A phenylalanine juts from a helix on the target, a GNAT superfamily N-acetyltransferase from Actinomycetes, with hydrophobic and acidic side chains around it. A 92-residue minibinder is modelled against this patch. No experimental measurements enter here, so both the structures and the effects on binding are computational predictions.

The target sequence is: MSLRIVRARPEDAFIVAALSLQFAIAVDGSREDGYLDRAAEHWVRHRGQLPTWFAERDGAHAGYLQASLSPTTTWPGVADGSRGQLWIHSMFVASDHRRAGVGSALLSACEIWANEAGIGVIRLRCEAGAEQFYDAAGYASAREVREKRLRPLR

The starting binder is: EKFRILNRLLLKLVDIVAGNEDIDEEDVERLLMRLDLIIEMKEVTGNSFPPSVADRIEAALEKFIKKFPDNEELQKKINKIMEKLEKNVEKR

Predicted starting complex, target first:
Amino acid sequence: MSLRIVRARPEDAFIVAALSLQFAIAVDGSREDGYLDRAAEHWVRHRGQLPTWFAERDGAHAGYLQASLSPTTTWPGVADGSRGQLWIHSMFVASDHRRAGVGSALLSACEIWANEAGIGVIRLRCEAGAEQFYDAAGYASAREVREKRLRPLR
Amino acid sequence: EKFRILNRLLLKLVDIVAGNEDIDEEDVERLLMRLDLIIEMKEVTGNSFPPSVADRIEAALEKFIKKFPDNEELQKKINKIMEKLEKNVEKR
């Protein structure tokens, strides 16, 4: 049994796009003609702000994690890096690979990278049913976060 | 040209692997896994490879068969990928 986490390089953009499509199909069946090329191009262009990891397990791609890195701001007496935040917006584990440590390994790789980069906080929107997973990984509720939608989701 | 960027990036990866004299069987197996995913996604979306892209991928795969002549299991995996690829090539 082998599980390997890979941080995506520019040459892996087509894998990032493929996994993004697989995730979208799994969530709600979303499709778009030409999405693979659009997603790959977008990720290559923005990859400095979209760190991505994918999991290889038993000869298959088992899942991926993608985050966005917010620009830092400044504050008197506070190191610039400590105000940076990483927002995890995609965490997907294929159904055949669940309960095999894939999600934890992806999250751990992201956390290690964030620590080495000096990022001060990792945030995410927790889906229903994932609370125990993220609680066990040390993620606390941050109920002070406020949201206002300016546009319909379409 | 649909999937121009995706095809270019895929060929770049294939060229990197095929051009590495020190590659081992595990490197080839990881490339096959990546090809399998891309072929599957093209099938799911009703898309195909340009013949020139498919020809270059097949040439690299044939090179791997020659490099590992005693590994019948790997050759079976490579041949399976070639069959899937050929089923997903644009009409010439």
């Amino acid at each position: 049994m082998s599980l390997r986490i890979v941080r995506a390089r520019p040459e892996d953009a087509f894998i990032v796009a493929a996994l993004s499509l697989q995730f979208a199909i799994a969530v709600d069946g979303s499709r778009e003609d030409g999405y693979l090329d659009r997603a790959a191009e977008h990720w290559v262009r923005h990859r400095g702000q979209l760190p991505t990891w994918f999991a290889e397990r038993d000869g298959a791609h088992a899942g991926y994690l993608q985050a966005s890195l917010s620009p830092t701001t400044t504050w008197p007496g506070v190191a610039d890096g400590s105000r940076g935040q990483l927002w995890i917006h995609s965490m997907f584990v294929a159904s055949d690979h669940r309960r095999a440590g894939v999600g934890s390994a992806l999250l751990s790789a992201c956390e290690i990278w964030a620590n080495e980069a000096g990022i001060g906080v990792i945030r995410l929107r927790c889906e229903a049913g994932a609370e125990q997973f993220y609680d066990a990984a040390g993620y606390a509720s941050a109920r002070e976060v406020r949201e206002k939608r300016l546009r319909p989701l379409r | 040209e649909k999937f121009r960027i995706l095809n270019r990036l895929l060929l770049k990866l294939v060229d990197i692997v095929a051009g590495n004299e020190d590659i081992d069987e595990e490197d080839v197996e990881r490339l096959l896994m990546r090809l399998d995913l891309i072929i599957e996604m093209k099938e799911v979306t009703g898309n195909s490879f340009p013949p020139s892209v498919a020809d270059r991928i097949e040439a690299a795969l044939e090179k791997f068969i020659k490099k590992f002549p005693d590994n019948e299991e790997l050759q079976k995996k490579i041949n399976k990928i070639m069959e899937k690829l050929e089923k997903n090539v644009e009409k010439r």

The phenylalanine is target F14, and at the start the binder's first two helices meet it with L6, L10, L13, R34 and I38. Edits always name binder residues, and each candidate is made from the running best and compared with it.

What happens with K2E/L6G/M33Q? Loop residue K2 forms a salt bridge with target D33, L6 in the first helix touches target F14 and L36, and M33 in the second lies against target E56, G59, A60 and H61. The candidate ranks far lower and finds no reliable pose. Charge reversal and lost hydrophobic surface are both plausible causes, but they cannot be separated.

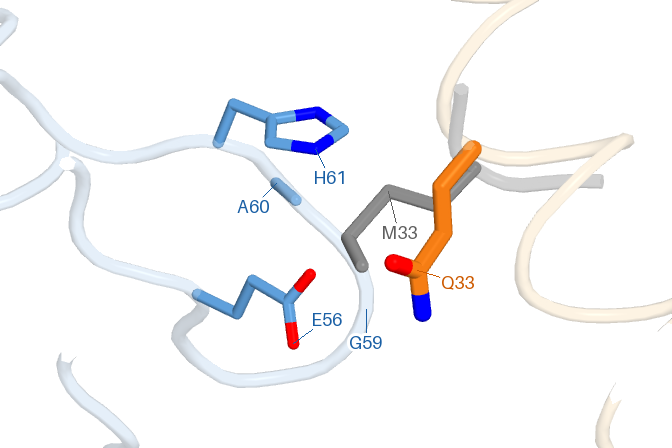
M33Q beside target E56, G59, A60 and H61, with the old side chain gray, the new one orange and the target residues blue. These views use one predicted model apiece and draw its polar contacts as dashes; only those that persist from model to model count as bonds in the text.

How does L6P fare, given that the leucine also makes a backbone hydrogen bond to target D37? The modelled interface improves greatly, and this becomes the running best. The binder shifts, setting P6 against target F14, A40 and E41. Binder I5 leaves target D37, while binder K12 gains a salt bridge to target E11 and M33 a backbone hydrogen bond to target H61. Proline suits the start of a helix, and its compact ring may allow a better seating.

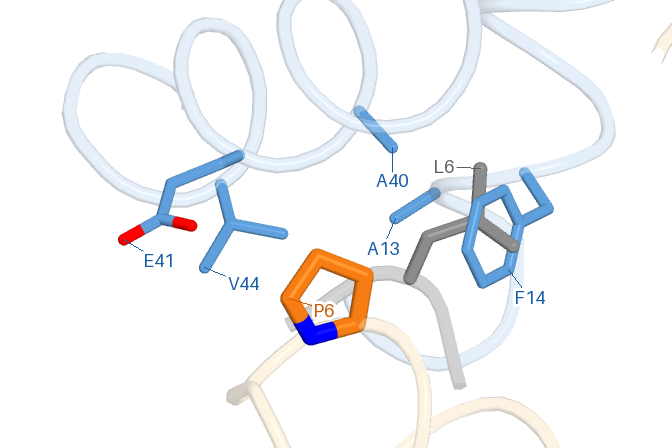
L6P with target A13, F14, A40, E41 and V44, the old binder laid onto the new pose.

Does L13I matter, where a first-helix leucine rests against target E11? It is predicted to be very damaging, and the binder can no longer be placed with confidence. Isoleucine branches closer to the backbone, but the contacts do not explain so large an effect.

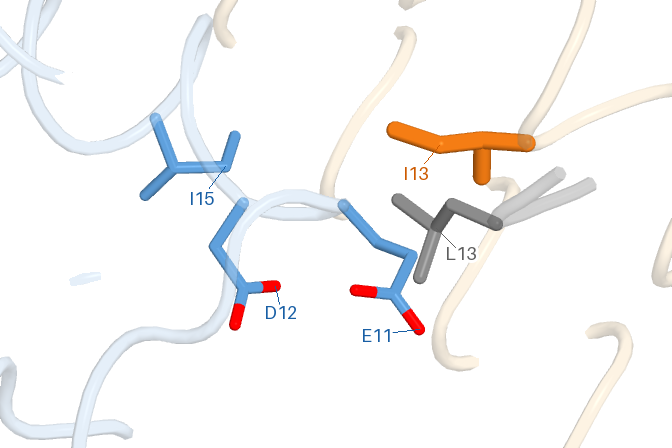
L13I near target E11, D12 and I15.

What about R4K/N7S/N47Q? Binder R4 and N7 only graze target E41 and F14, respectively, while loop residue N47 touches target G34 and D37 and hydrogen-bonds to D37 and the L36 backbone. This candidate ranks lower. K4 gains a salt bridge to target D37, and Q47 keeps the hydrogen bonds but no longer packs against D37. The longer amide may fit less neatly, though binder L13 also loses contact with target E11.

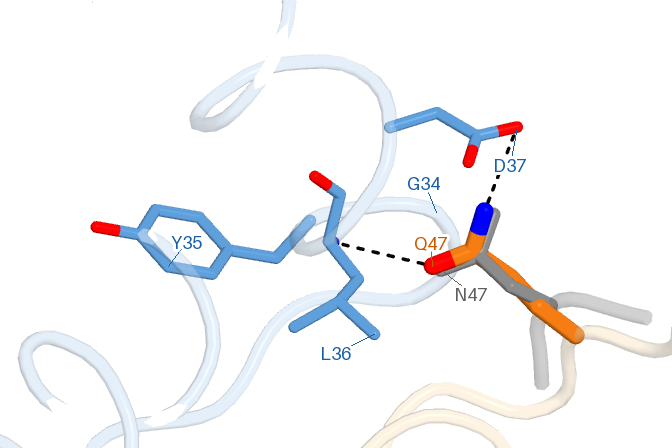
N47Q beside target G34, Y35, L36 and D37.

Would R4N/M41L/T45L help or hurt? Besides the lightly engaged R4, it changes two second-helix residues: M41, against target A18, L21, Q22 and L36, and T45, which touches target Y35 and L36 and shares a backbone hydrogen bond with G34. It is expected to hurt badly. N4 hydrogen-bonds to target D37 and L41 keeps the methionine's partners, but L45 trades its contacts for target L21, and binder N47 loses its bond to the target L36 backbone. Disruption around position 45 is a likely contributor.

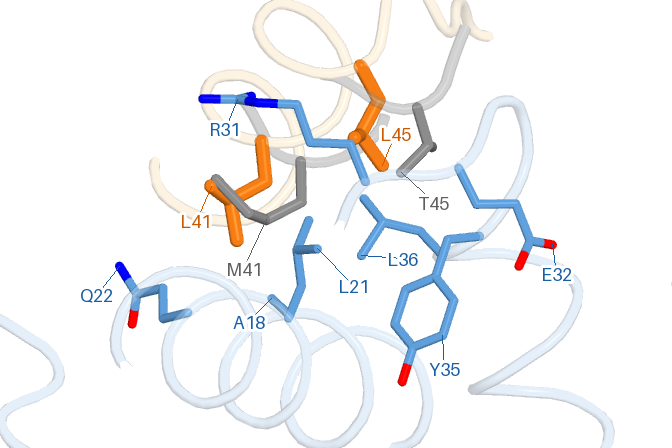
T45L and M41L with target residues including A18, L21, Q22, Y35 and L36.

What does L10M do to a first-helix position that leans on target F14? The modelled interface deteriorates sharply. Methionine still reaches F14, so the contacts alone give no explanation. Perhaps leucine's branched, less flexible shape fits the ring better.

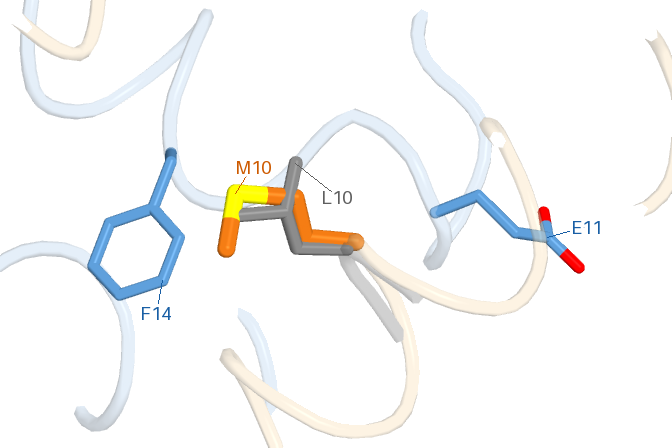
L10M next to target E11 and F14.

And L10I/L13H/I38V, where L10 meets target F14, L13 meets target E11, and second-helix I38 meets target F14 and I15? The candidate ranks far lower, with no dependable placement. Reshaping the side chains that reach F14 from both helices may loosen the fit, although the histidine could also contribute.

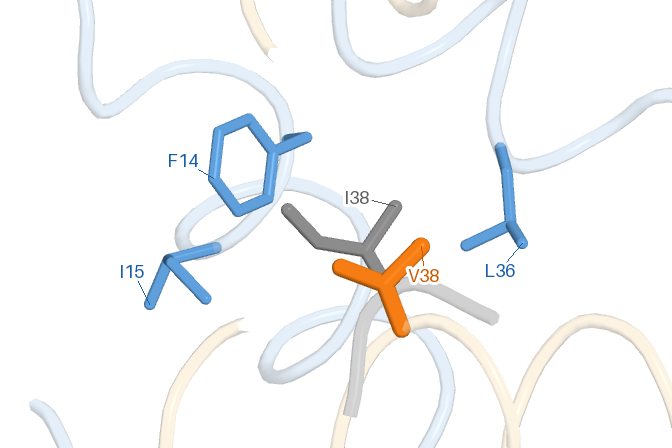
I38V with target F14, I15 and L36.

What follows from M33S/V44S? M33 spans target E56, G59, A60 and H61, while binder V44, late in the second helix, just brushes target L21, I25 and R31. The pair is predicted to be highly damaging, and no convincing pose emerges. Serine offers little hydrophobic surface and favors helices less than methionine does, which may be the reason.

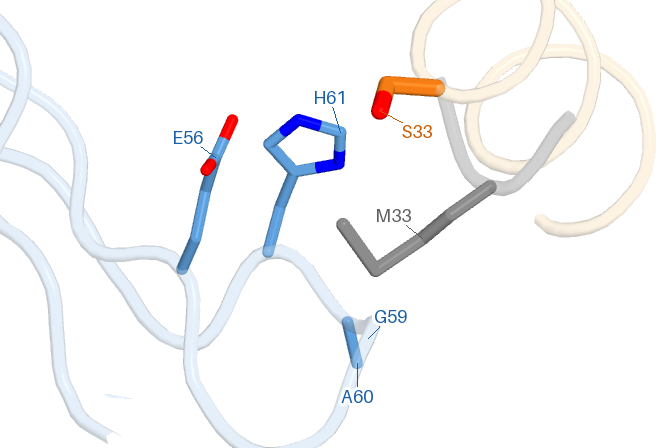
M33S beside target E56, G59, A60 and H61.

How much does V44A alone change, given the valine's faint contacts? It ranks far lower. The alanine only skims target R31, and binder M33 loses its backbone hydrogen bond to target H61. That distant loss hints at altered seating, but the local contacts hardly account for the result.

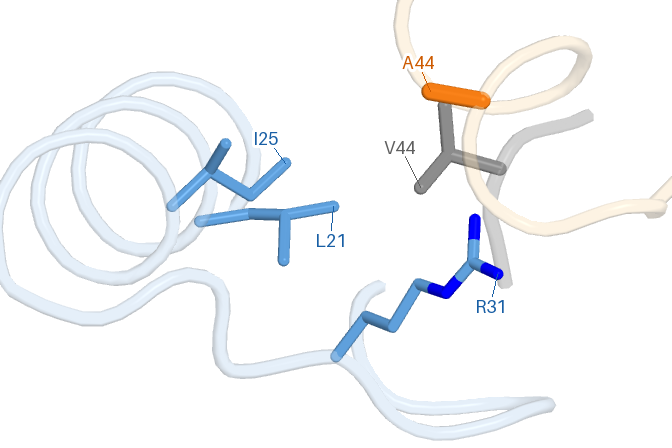
V44A near target L21, I25 and R31.

Where does I5E/L13I land, when I5 at the start of the first helix grazes target V44 and L13 touches target E11? It ranks higher, and both edits join L6P in the running best. E5 settles against target V44, I13 keeps the E11 contact, binder R34 gains a salt bridge to target D12, and binder T45 reaches target L21. Since L13I alone ranks far lower, I5E evidently makes the difference here, perhaps by adjusting how the helix sits. Whether isoleucine adds anything is unknown.

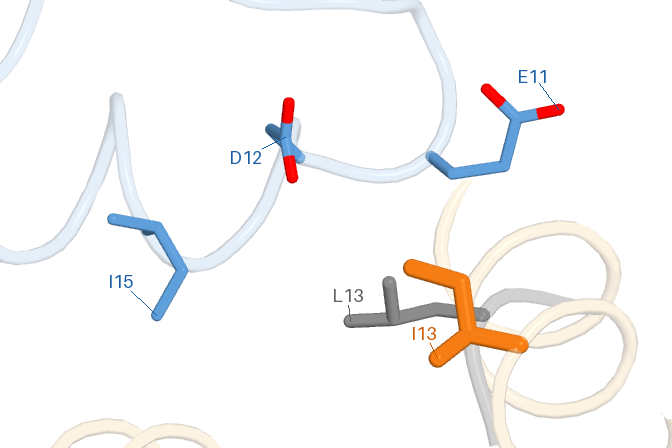
L13I with target E11, D12 and I15.

What would you expect of P6L/E26D/M41E? P6 sits against target F14, A40 and E41, second-helix E26 has no lasting target contact, and M41 covers target A18, L21 and L36. The modelled interface deteriorates severely, leaving the pose uncertain. Undoing the favorable proline and placing a charge against a hydrophobic patch are both likely costs.

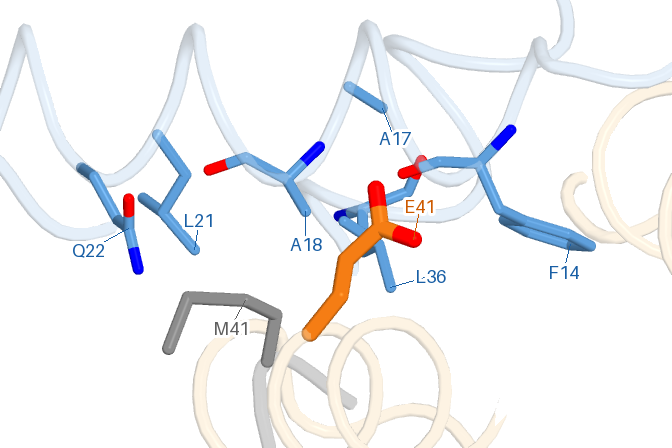
M41E near target A18, L21 and L36, the variant laid onto the earlier design's pose.

How about E5P/L37I/I38V? E5 touches target V44, second-helix L37 nestles among target I15, A18 and H61, and I38 meets target F14 and I15. These edits are expected to hurt greatly, and the binder finds no settled position. Reshaping neighboring hydrophobic residues may spoil the fit around I15, though the added proline could matter too.

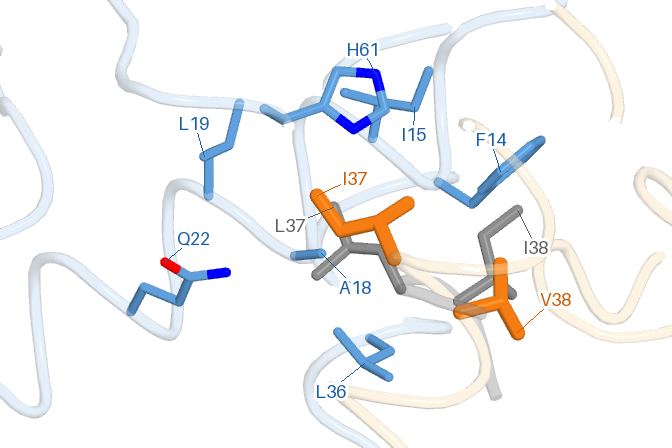
L37I and I38V with target residues including F14, I15, A18 and H61.

What comes of L10T/R34Y, with L10 against target F14 and second-helix R34 bridging to target D12 while lying along I15? The candidate ranks far lower and yields no trustworthy pose. Threonine offers the ring less hydrophobic surface and tyrosine cannot form the salt bridge, so either may be responsible.

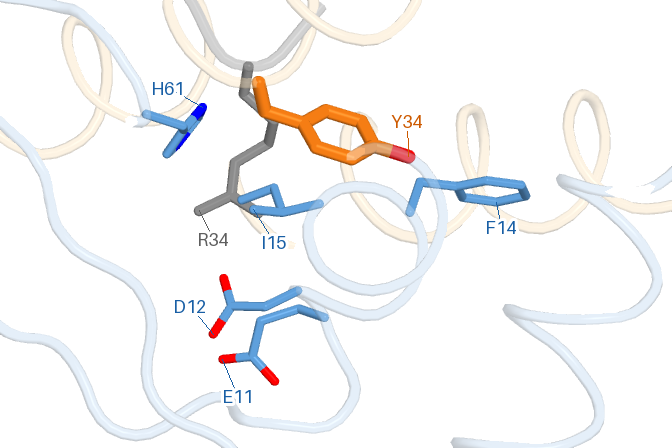
R34Y among target E11, D12, F14, I15 and H61.

Does R4S/R34K change things, when these arginines form salt bridges with target E41 and D12, respectively? The pair is predicted to be tolerated, ranking about the same, and the running best stays. K34 keeps both the D12 bridge and the I15 contact, while S4 touches E41 without a bridge. This suggests that lysine can do the job at position 34 and that the charge at binder position 4 is dispensable.

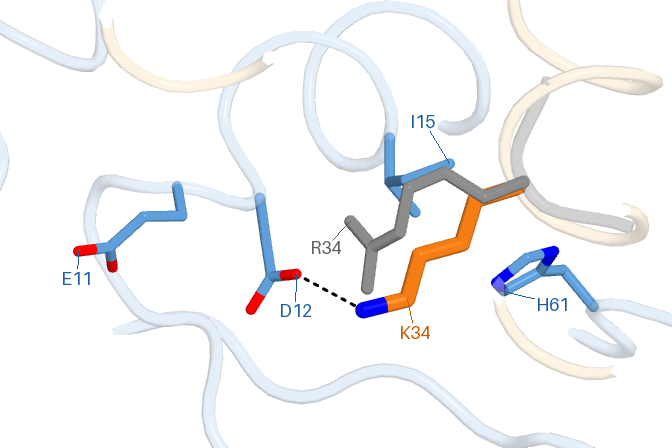
R34K among target E11, D12, I15 and H61.

What of I65L, at a third-helix position with no persistent target contact? The ranking is essentially unchanged, and the edit is not carried forward. Leucine also stays clear of the target, which probably explains the indifference.

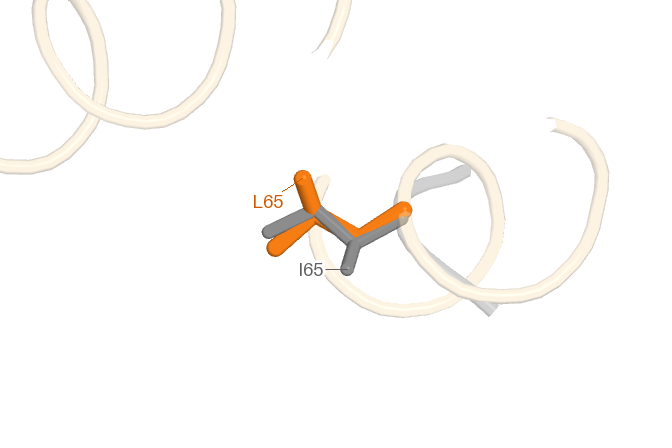
I65L, with no target residue close enough to be drawn.

How does L9W/I38L turn out, where first-helix L9 touches target P10, E11 and V44, and I38 touches target F14 and I15? It is predicted to be strongly damaging. The pose shifts: both new side chains meet F14, but L38 misses I15, binder E5 leaves target V44, and binder P6 leaves target A40 and E41. The bulky tryptophan may push the first helix out of place, though neither edit is tested alone.

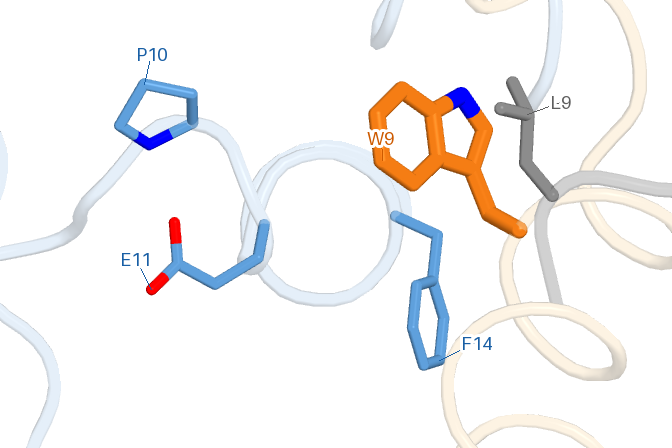
L9W with target P10, E11 and F14, the old binder laid onto the new pose.

What happens with L9G/M41G/V44A? L9 touches target P10, E11 and V44, M41 covers target A18, L21 and L36, and binder V44 now rests on target L21. The combination is predicted to be advantageous and becomes the running best. The new residues make only glancing contacts, but binder P6 gains target A13 and V44. Binder R34 switches its salt bridge from target D12 to E56, and binder K12 loses its bridge to target E11. Removing bulk may let the helices settle closer. No single edit earns the credit, particularly as V44A alone ranks far lower in an earlier background.

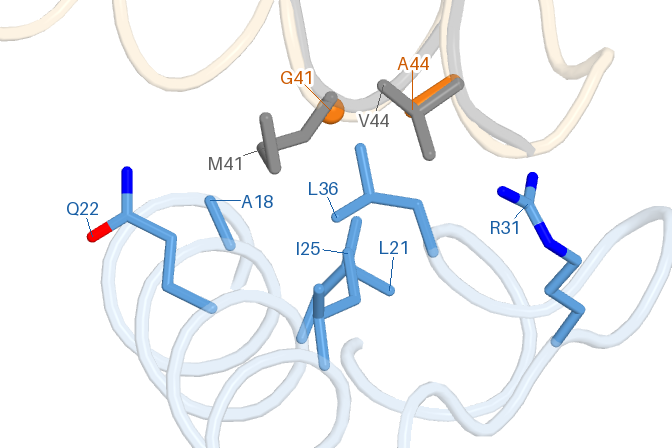
M41G and V44A with target A18, L21, Q22, I25, R31 and L36.

The overall best carries I5E/L6P/L9G/L13I/M41G/V44A, ranks far higher than the start and has a confidently predicted interface. Its sequence is: EKFREPNRGLLKIVDIVAGNEDIDEEDVERLLMRLDLIIEGKEATGNSFPPSVADRIEAALEKFIKKFPDNEELQKKINKIMEKLEKNVEKR

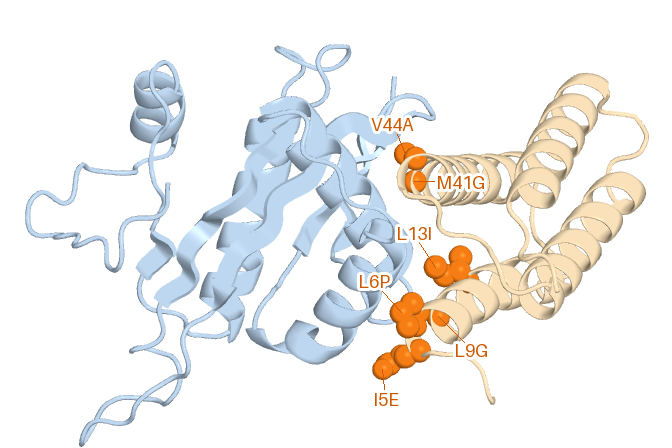
The whole final complex, with the target pale blue, the binder pale orange and the side chains that differ from the start as orange spheres.

So what does this target want? The predictions favor a closely fitted hydrophobic collar around target F14, made by proline at binder position 6, leucine at 10 and isoleucine at 38. Single edits support the first two, while position 38 changes only alongside others. Binder L37 and M33 extend the packing across target I15, A18 and H61. At the far end of the second helix, they favor keeping the compact polar residues T45 and N47, which hydrogen-bond to the target stretch from G34 to D37.

Around the rim, the predictions favor complementary charges: a positive side chain at binder position 34 for target D12 or E56, binder K42 for target D37, and glutamate at binder position 5, which lies against target V44 and pairs with R47. Small residues at binder positions 9, 41 and 44 are favored as a set. The predictions disfavor methionine at 10, along with combinations that put a bulky aromatic at 9, a charge at 41, a polar residue at 33 or leucine at 45. L13I and V44A are favored only with their accompanying edits, so neither is a change to borrow on its own.